Student: The target is UPF0434 protein YM304_28480 from Actinomycetota: MTLSADLLSILACPDDHGPLYYIESESVLYNPRLTRTYAVRDGIPVMLIDEATTVDAAEHDRLMQIVESDGIAPTFAD

The starting nanobody, numbered sequentially, is: QVQLVETGGGLVQPGGSLRLSCTASGFLSSIGFVTWYRQAPGKQRELVAVIFIESGVANYTDSVRGRFTISRDNTKNMVYLQMNSLKPEDTAVYYCNVDMSDSWGQGTQVTVSS

Backbone model:
């Protein structure tokens, strides 16, 4: 099961309601503003604040390099 | 395997309201998310809303944001789409879907008369 472009285009962070980056190679939806990953397990986003992982600055930089190199657009424009 | 049945469609005047129901044949706790789609005659099926079952987080397309509310009741294995301020362009067959599966129900017809 693969997340469709239509579904991705409406996905927002459950905390700040802003756009996310779907980093398929890492199986996460990433919020760079809160430095928070939401897992995607078997194509199902885990949209729970309590199960999200906050990453440190080094991991943030790594994830954003993937976003840049793979040309990943946010789920929607602010 | 989860089977879904859509109900609650009907004929309504512009500005009116309807509540659609999506009944799941299993427990909602085994489902990641439920989507509502709609298909008007001669058009492609389009996404309307999504709800993530565990969190209750909901998202909507721009054309229905503020007018439609998707919700769930895990005790009844139900997902609802509350449709307010209905417009003729909302006329379509409405389908619910589980986890973007290839399985579709018969849908429920919503007709908003001009």
């Amino acid at each position: 099961m693969t997340l469709s472009a239509d579904l991705l285009s409406i996905l927002a962070c459950p905390d700040d309601h802003g756009p996310l980056y779907y980093i398929e190679s890492e199986s996460v939806l990433y919020n760079p503003r809160l430095t928070r990953t939401y897992a995607v397990r078997d194509g199902i986003p885990v949209m729970l604040i309590d199960e999200a992982t906050t990453v440190d600055a080094a991991e943030h930089d790594r994830l954003m390099q993937i976003v840049e190199s793979d040309g990943i657009a946010p789920t929607f424009a602010d | 395997q989860v089977q879904l049945v859509e109900t609650g469609g009907g004929l309504v005047q512009p500005g009116g309201s309807l509540r659609l129901s999506c009944t799941a044949s299993g427990f909602l706790s085994s489902i990641g998310f439920v989507t509502w789609y709609r298909q008007a005659p001669g058009k492609q099926r389009e996404l309307v809303a999504v709800i993530f079952i565990e969190s209750g987080v909901a998202n909507y397309t721009d054309s229905v944001r503020g007018r439609f509310t998707i919700s769930r009741d895990n005790t009844k294995n139900m997902v609802y789409l509350q449709m307010n301020s209905l417009k003729p362009e909302d006329t379509a067959v409405y389908y619910c879907n589980v986890d973007m599966s290839d399985s579709w129900g018969q849908g429920t017809q919503v007709t908003v008369s001009s």

Tutor: Every structure and binding outcome here is a prediction, with no affinity measurement behind it.

Student: What happens to the binder with arginine in place of Gly32 and valine in place of Phe33, both in CDR1, plus serine in place of Asp99 in CDR3?

Tutor: The mutant is predicted to bind worse, so the start remains the running best. Phe33 lies against the target's Leu7, Ile44 and Pro45, with Asp99 and, faintly, Gly32 also meeting Ile44. The mutant has no reliable placement; shrinking the ring may cost hydrophobic contact, but no substitution is isolated.

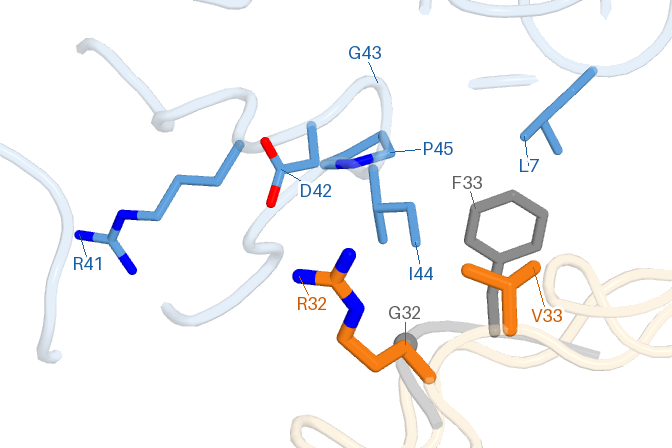
Valine for Phe33 and arginine for Gly32 near the target's Leu7, Ile44 and Pro45, with old side chains gray, new ones orange and target residues blue. Only one of the repeated predictions is pictured each time, with dashes for its possible hydrogen bonds; a bond that most other predictions lack is treated as absent in the text.

Student: And tryptophan in place of Phe52, in CDR2?

Tutor: Predicted affinity falls sharply. Phe52 nestles among the target's Leu11, Pro45 and Met47, whereas the mutant cannot be placed with confidence. The double ring may be too bulky there.

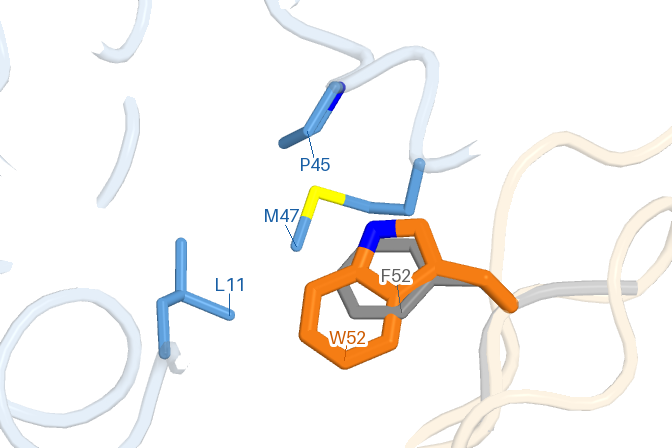
Tryptophan for Phe52, overlaid on the earlier pose beside the target's Leu11, Pro45 and Met47.

Student: What about serine in place of Val57 in CDR2, with aspartate in place of Met100 in CDR3?

Tutor: Predicted binding is about the same, and neither is kept. Ser57 gives up valine's contact with the target's Pro14. Asp100 trades nonpolar contacts with the target's Met1, Leu3 and Leu7 for a hydrogen bond to Ser4, so the effects may cancel.

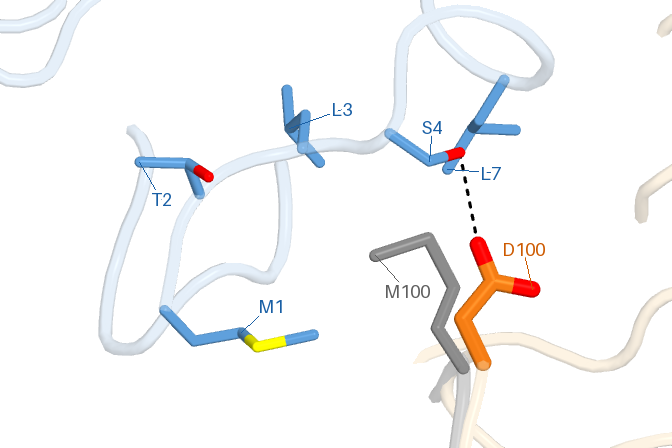
Aspartate for Met100 near the target's Met1, Leu3, Ser4 and Leu7.

Student: Isoleucine in place of Thr35 in CDR1, and arginine in place of Ser55 in CDR2?

Tutor: Predicted affinity hardly moves, so the running best stands. Either residue at 35 only grazes the target's Leu7. Ser55 hydrogen-bonds to the target's Met47 backbone and touches Leu48; Arg55 instead forms a salt bridge with Asp15 and meets Ile49. The binder shifts, with Phe33 leaving the target's Leu7 and Ile44 for Met47, apparently an even exchange.

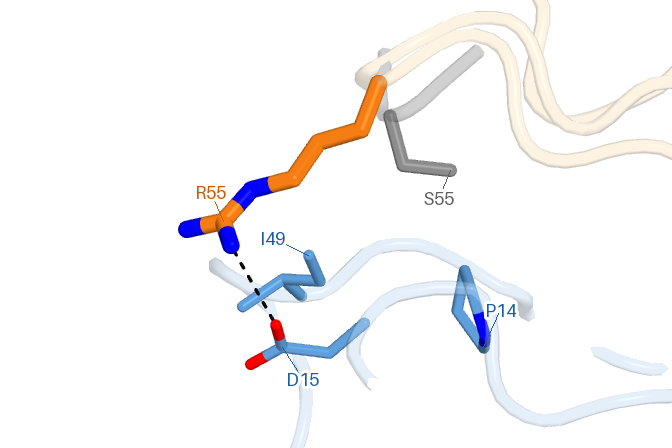
Arginine for Ser55 near the target's Pro14, Asp15 and Ile49, with the old binder overlaid on the new pose.

Student: How about isoleucine in place of Val50 and valine in place of Ser55, both in CDR2?

Tutor: That pair is expected to hurt, and it yields no dependable pose. Val50 already reaches the target's Leu7 and Ile10, so isoleucine might crowd them, while Val55 lacks serine's hydrogen-bonding hydroxyl. Either could be responsible.

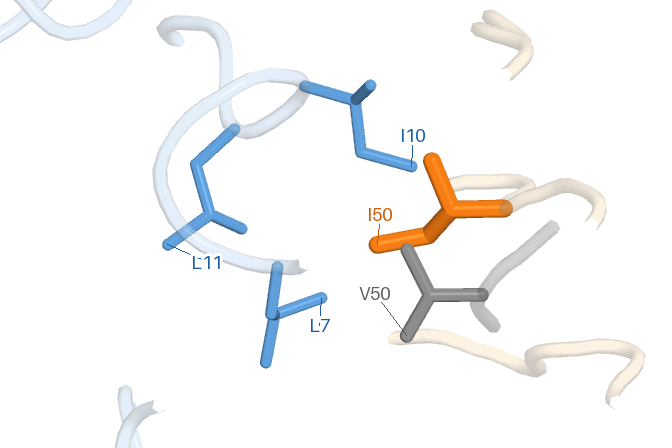
Isoleucine for Val50 near the target's Leu7, Ile10 and Leu11.

Student: What does phenylalanine in place of Glu54, in CDR2, do?

Tutor: It brings a large predicted loss. Glu54 rests against the target's Leu48, close to the like-charged Glu51. Phenylalanine removes that repulsion, yet the complex becomes uncertain, perhaps because a rigid, nonpolar ring suits this charged spot poorly.

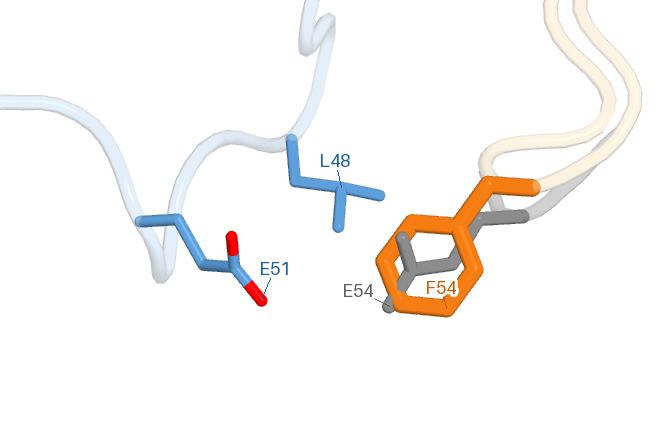
Phenylalanine for Glu54 beside the target's Leu48 and Glu51.

Student: And arginine in place of Glu54?

Tutor: This mutant is predicted to bind better and becomes the running best. Arg54 keeps the contact with the target's Leu48 and forms a salt bridge with Glu51. Turning repulsion into attraction probably explains the gain.

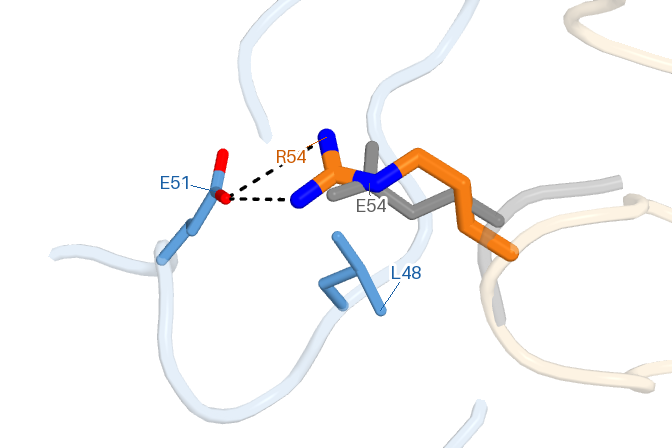
Arginine for Glu54 beside the target's Leu48 and Glu51.

Student: What about tyrosine in place of Phe33, with glutamate in place of Asp99 and aspartate in place of Ser101 in CDR3?

Tutor: Predicted affinity rises, and all three join Arg54 in the running best. Tyr33 retains the target's Leu7, Ile44 and Pro45, Glu99 still meets Ile44, and position 101 makes no lasting contact either way. Elsewhere, the binder's Val57 reaches the target's Met47, and its Asn59 moves a hydrogen bond from the backbone of Ile10 to that of Ala12. No single substitution can take the credit.

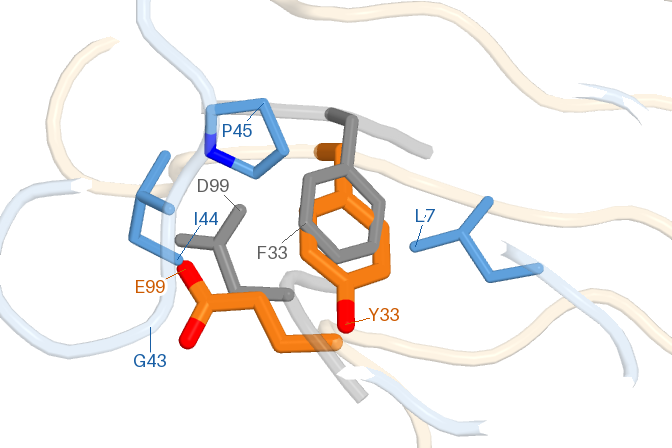
Tyrosine for Phe33 and glutamate for Asp99 near the target's Leu7, Ile44 and Pro45.

Student: Valine in place of Gly32, threonine in place of Asn59 in CDR2, and glutamine in place of Glu99?

Tutor: Together they are expected to hurt badly. Asn59 touches the target's Ile10 and bonds to the Ala12 backbone, while Gly32 and Glu99 adjoin Ile44. With no trustworthy structure for the mutant, the cause stays open.

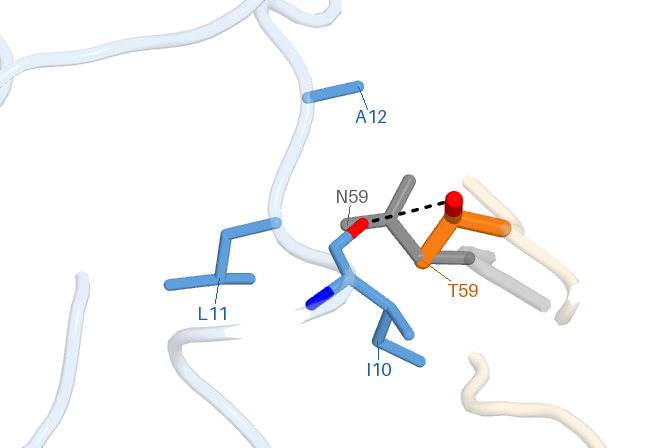
Threonine for Asn59 near the target's Ile10, Leu11 and Ala12.

Student: Isoleucine in place of Val57, with aspartate in place of Glu99?

Tutor: The result is a predicted loss. Ile57 meets the target's Pro14 and Met47 just as valine does, but the shorter Asp99 only brushes Ile44. That hints that reach matters at 99, though the pairing prevents certainty.

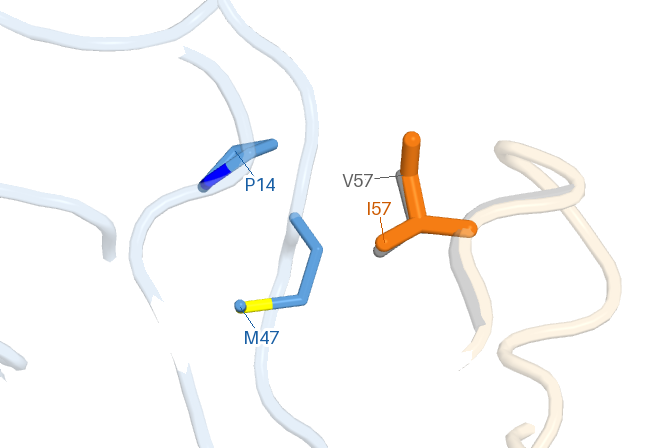
Isoleucine for Val57 beside the target's Pro14 and Met47.

Student: What about tyrosine in place of Asn59?

Tutor: It is predicted to bind far worse. Asparagine's contact with the target's Ile10 and bond to Ala12 give way to an unresolved pose, so the contacts offer no explanation.

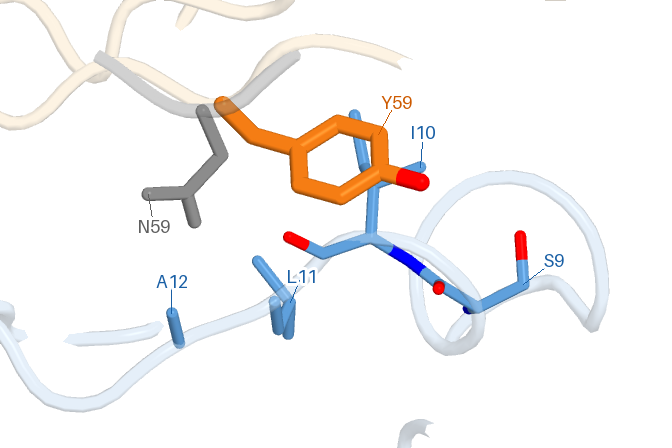
Tyrosine for Asn59, overlaid on the earlier pose near the target's Ile10, Leu11 and Ala12.

Student: And tyrosine in place of Asn59 together with aspartate in place of Met100?

Tutor: This is a predicted gain, and both enter the running best. Tyr59 keeps the backbone bond to the target's Ala12 and spreads across Ile10, Leu11, Ala12 and Met47. Asp100 swaps contact with the target's Leu7 for a hydrogen bond to Ser4, while the binder's Tyr33, Val50 and Val57 lose some contact. Since tyrosine alone fares poorly and Asp100 brings no gain alongside Ser57, the two seem interdependent; perhaps the Ser4 bond steadies a pose that accommodates the ring.

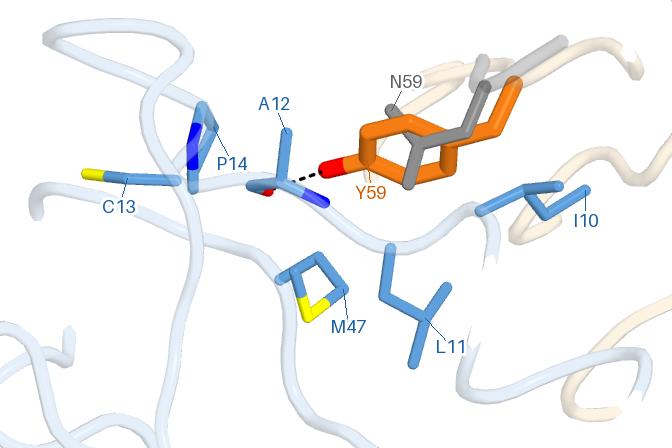
Tyrosine for Asn59 near the target's Ile10, Leu11, Ala12 and Met47.

Student: Arginine in place of Gly32, and glycine in place of Glu99?

Tutor: Predicted affinity falls steeply. Arg32 makes fuller contact with the target's Ile44, but Gly99 loses glutamate's contacts with Met1 and Ile44, and the binder's Asp100 no longer bonds to Ser4. Glycine may loosen CDR3, although arginine could share the blame.

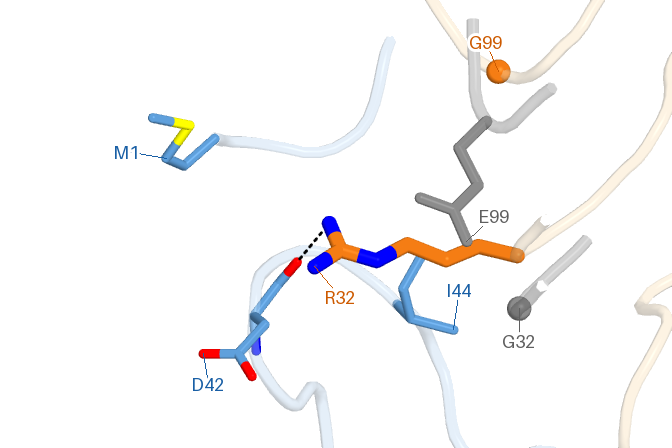
Arginine for Gly32 and glycine for Glu99 near the target's Met1, Asp42 and Ile44.

Student: What does serine in place of Tyr59 do?

Tutor: It is expected to hurt greatly. Ser59 touches only the target's Ile10 and bonds to its backbone, abandoning Leu11, Ala12 and Met47. It is probably too small to cover this hydrophobic patch.

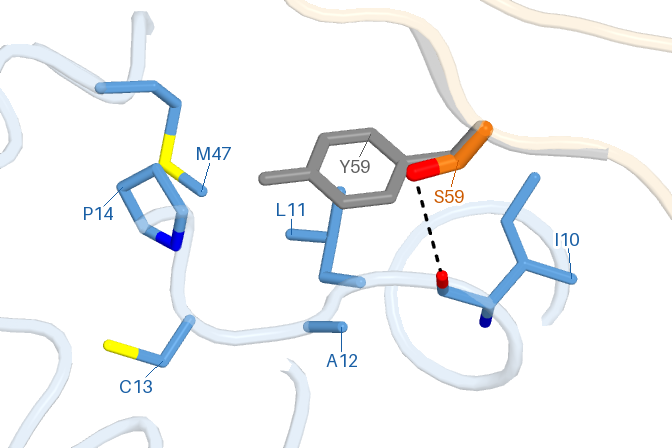
Serine for Tyr59 near the target's Ile10, Leu11, Ala12 and Met47.

Student: Leucine in place of Phe52?

Tutor: The predicted loss is large. Leu52 keeps the target's Pro45 and Met47 but misses Leu11. The binder's Ser55 also loses its bond to Met47, though Tyr33 regains Pro45. With tryptophan also faring badly, this site seems to need phenylalanine's size and shape.

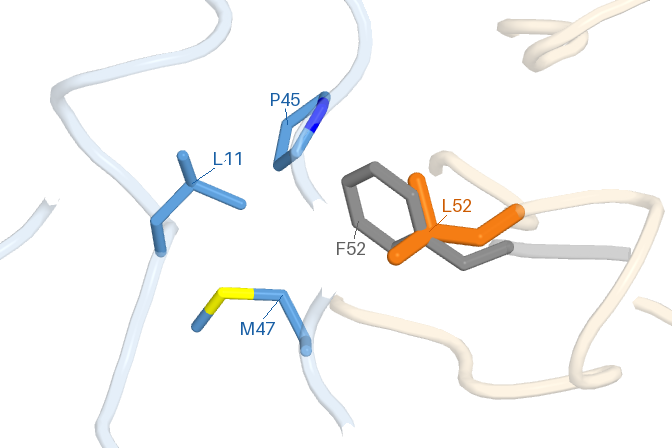
Leucine for Phe52 beside the target's Leu11, Pro45 and Met47.

Student: How about serine in place of Gly32, tyrosine in place of Arg54, and glycine in place of Val57?

Tutor: This mutant is predicted to bind much worse. Ser32 meets the target's Ile44, and Tyr54 touches Leu48 and bonds to the backbones of Pro45 and Met47. Tyrosine also escapes arginine's closeness to the target's like-charged Arg41. However, the salt bridge to Glu51 disappears, Gly57 leaves Pro14, and the binder's Ser55 loses its hold on Met47 and Leu48. The new bonds apparently cannot repay those combined losses.

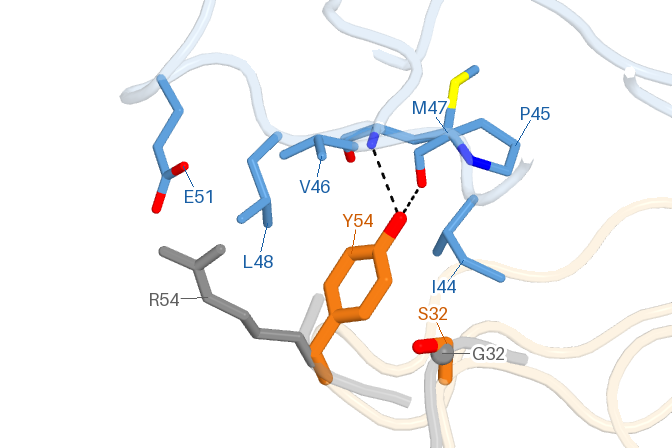
Tyrosine for Arg54 and serine for Gly32 near the target's Ile44, Pro45, Met47, Leu48 and Glu51.

Student: Methionine in place of Tyr59?

Tutor: Predicted binding is essentially unchanged, and tyrosine stays. Met59 covers the target's Ile10, Leu11 and Ala12 without the backbone bond or the Met47 contact, while the binder's Tyr33 regains Pro45. Hydrophobic coverage therefore seems to matter more here than that bond.

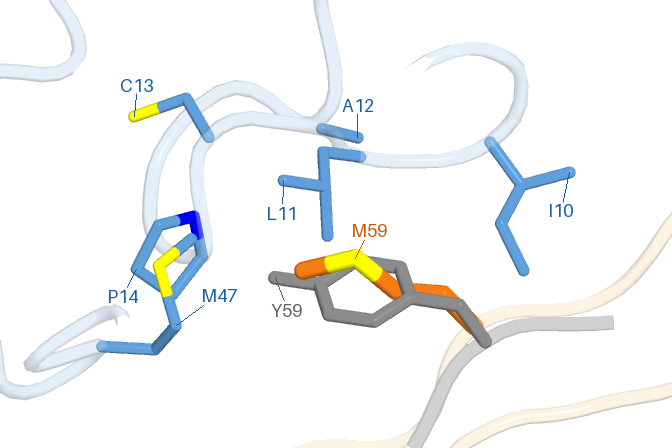
Methionine for Tyr59 near the target's Ile10, Leu11, Ala12 and Met47.

Student: And leucine in place of Tyr33, with arginine in place of Tyr59?

Tutor: Predicted affinity falls. Leu33 leaves the target's Leu7 and Ile44 for Met1. Arg59 touches the target's Ile10 and Ala12 and bonds to the Ile10 backbone, but misses Leu11 and Met47. Both surrender hydrophobic contact, so either may contribute.

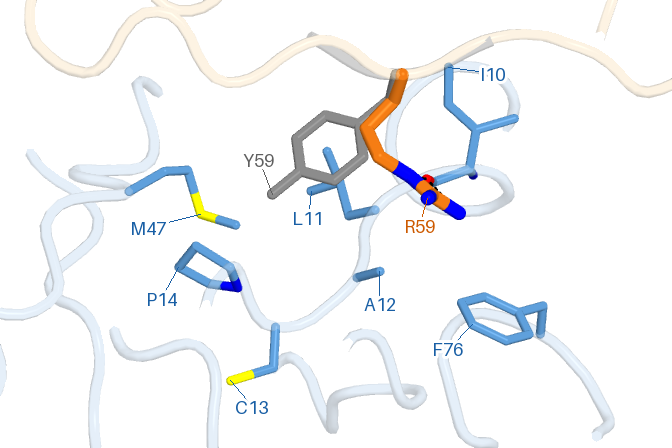
Arginine for Tyr59 near the target's Ile10, Leu11, Ala12 and Met47.

Student: Which design comes out on top?

Tutor: The one carrying Tyr33, Arg54, Tyr59, Glu99, Asp100 and Asp101. It is predicted to bind far better than the start, with a confidently modelled interface: QVQLVETGGGLVQPGGSLRLSCTASGFLSSIGYVTWYRQAPGKQRELVAVIFIRSGVAYYTDSVRGRFTISRDNTKNMVYLQMNSLKPEDTAVYYCNVEDDDSWGQGTQVTVSS

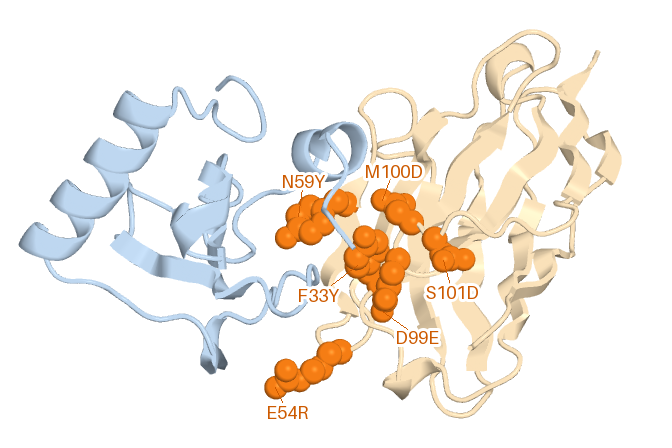
The whole final complex, with the target pale blue, the binder pale orange and side chains that differ from the start as orange spheres.

Student: What does this target want from a binder?

Tutor: The predictions favor well-fitted hydrophobic coverage with a few polar anchors. On the binder, that means phenylalanine at 52 against the target's Leu11, Pro45 and Met47, and probably an aromatic at 33 over Leu7 and Ile44. Position 59 suits tyrosine or methionine across the target's Ile10 to Ala12, provided Asp100 is present to bond with Ser4. The binder's Leu47, Val50 and Val57 add contact with the target's Ile10, Leu7 and Pro14, respectively.

The predictions also favor arginine at 54 facing the target's Glu51 and, less certainly, serine at 55 for the Met47 backbone and glutamate at 99 reaching Ile44. They disfavor tryptophan or leucine at 52, an acid or aromatic at 54, serine at 59, and Tyr59 without Asp100. Replacing Gly32 also looks risky, though it never changes alone.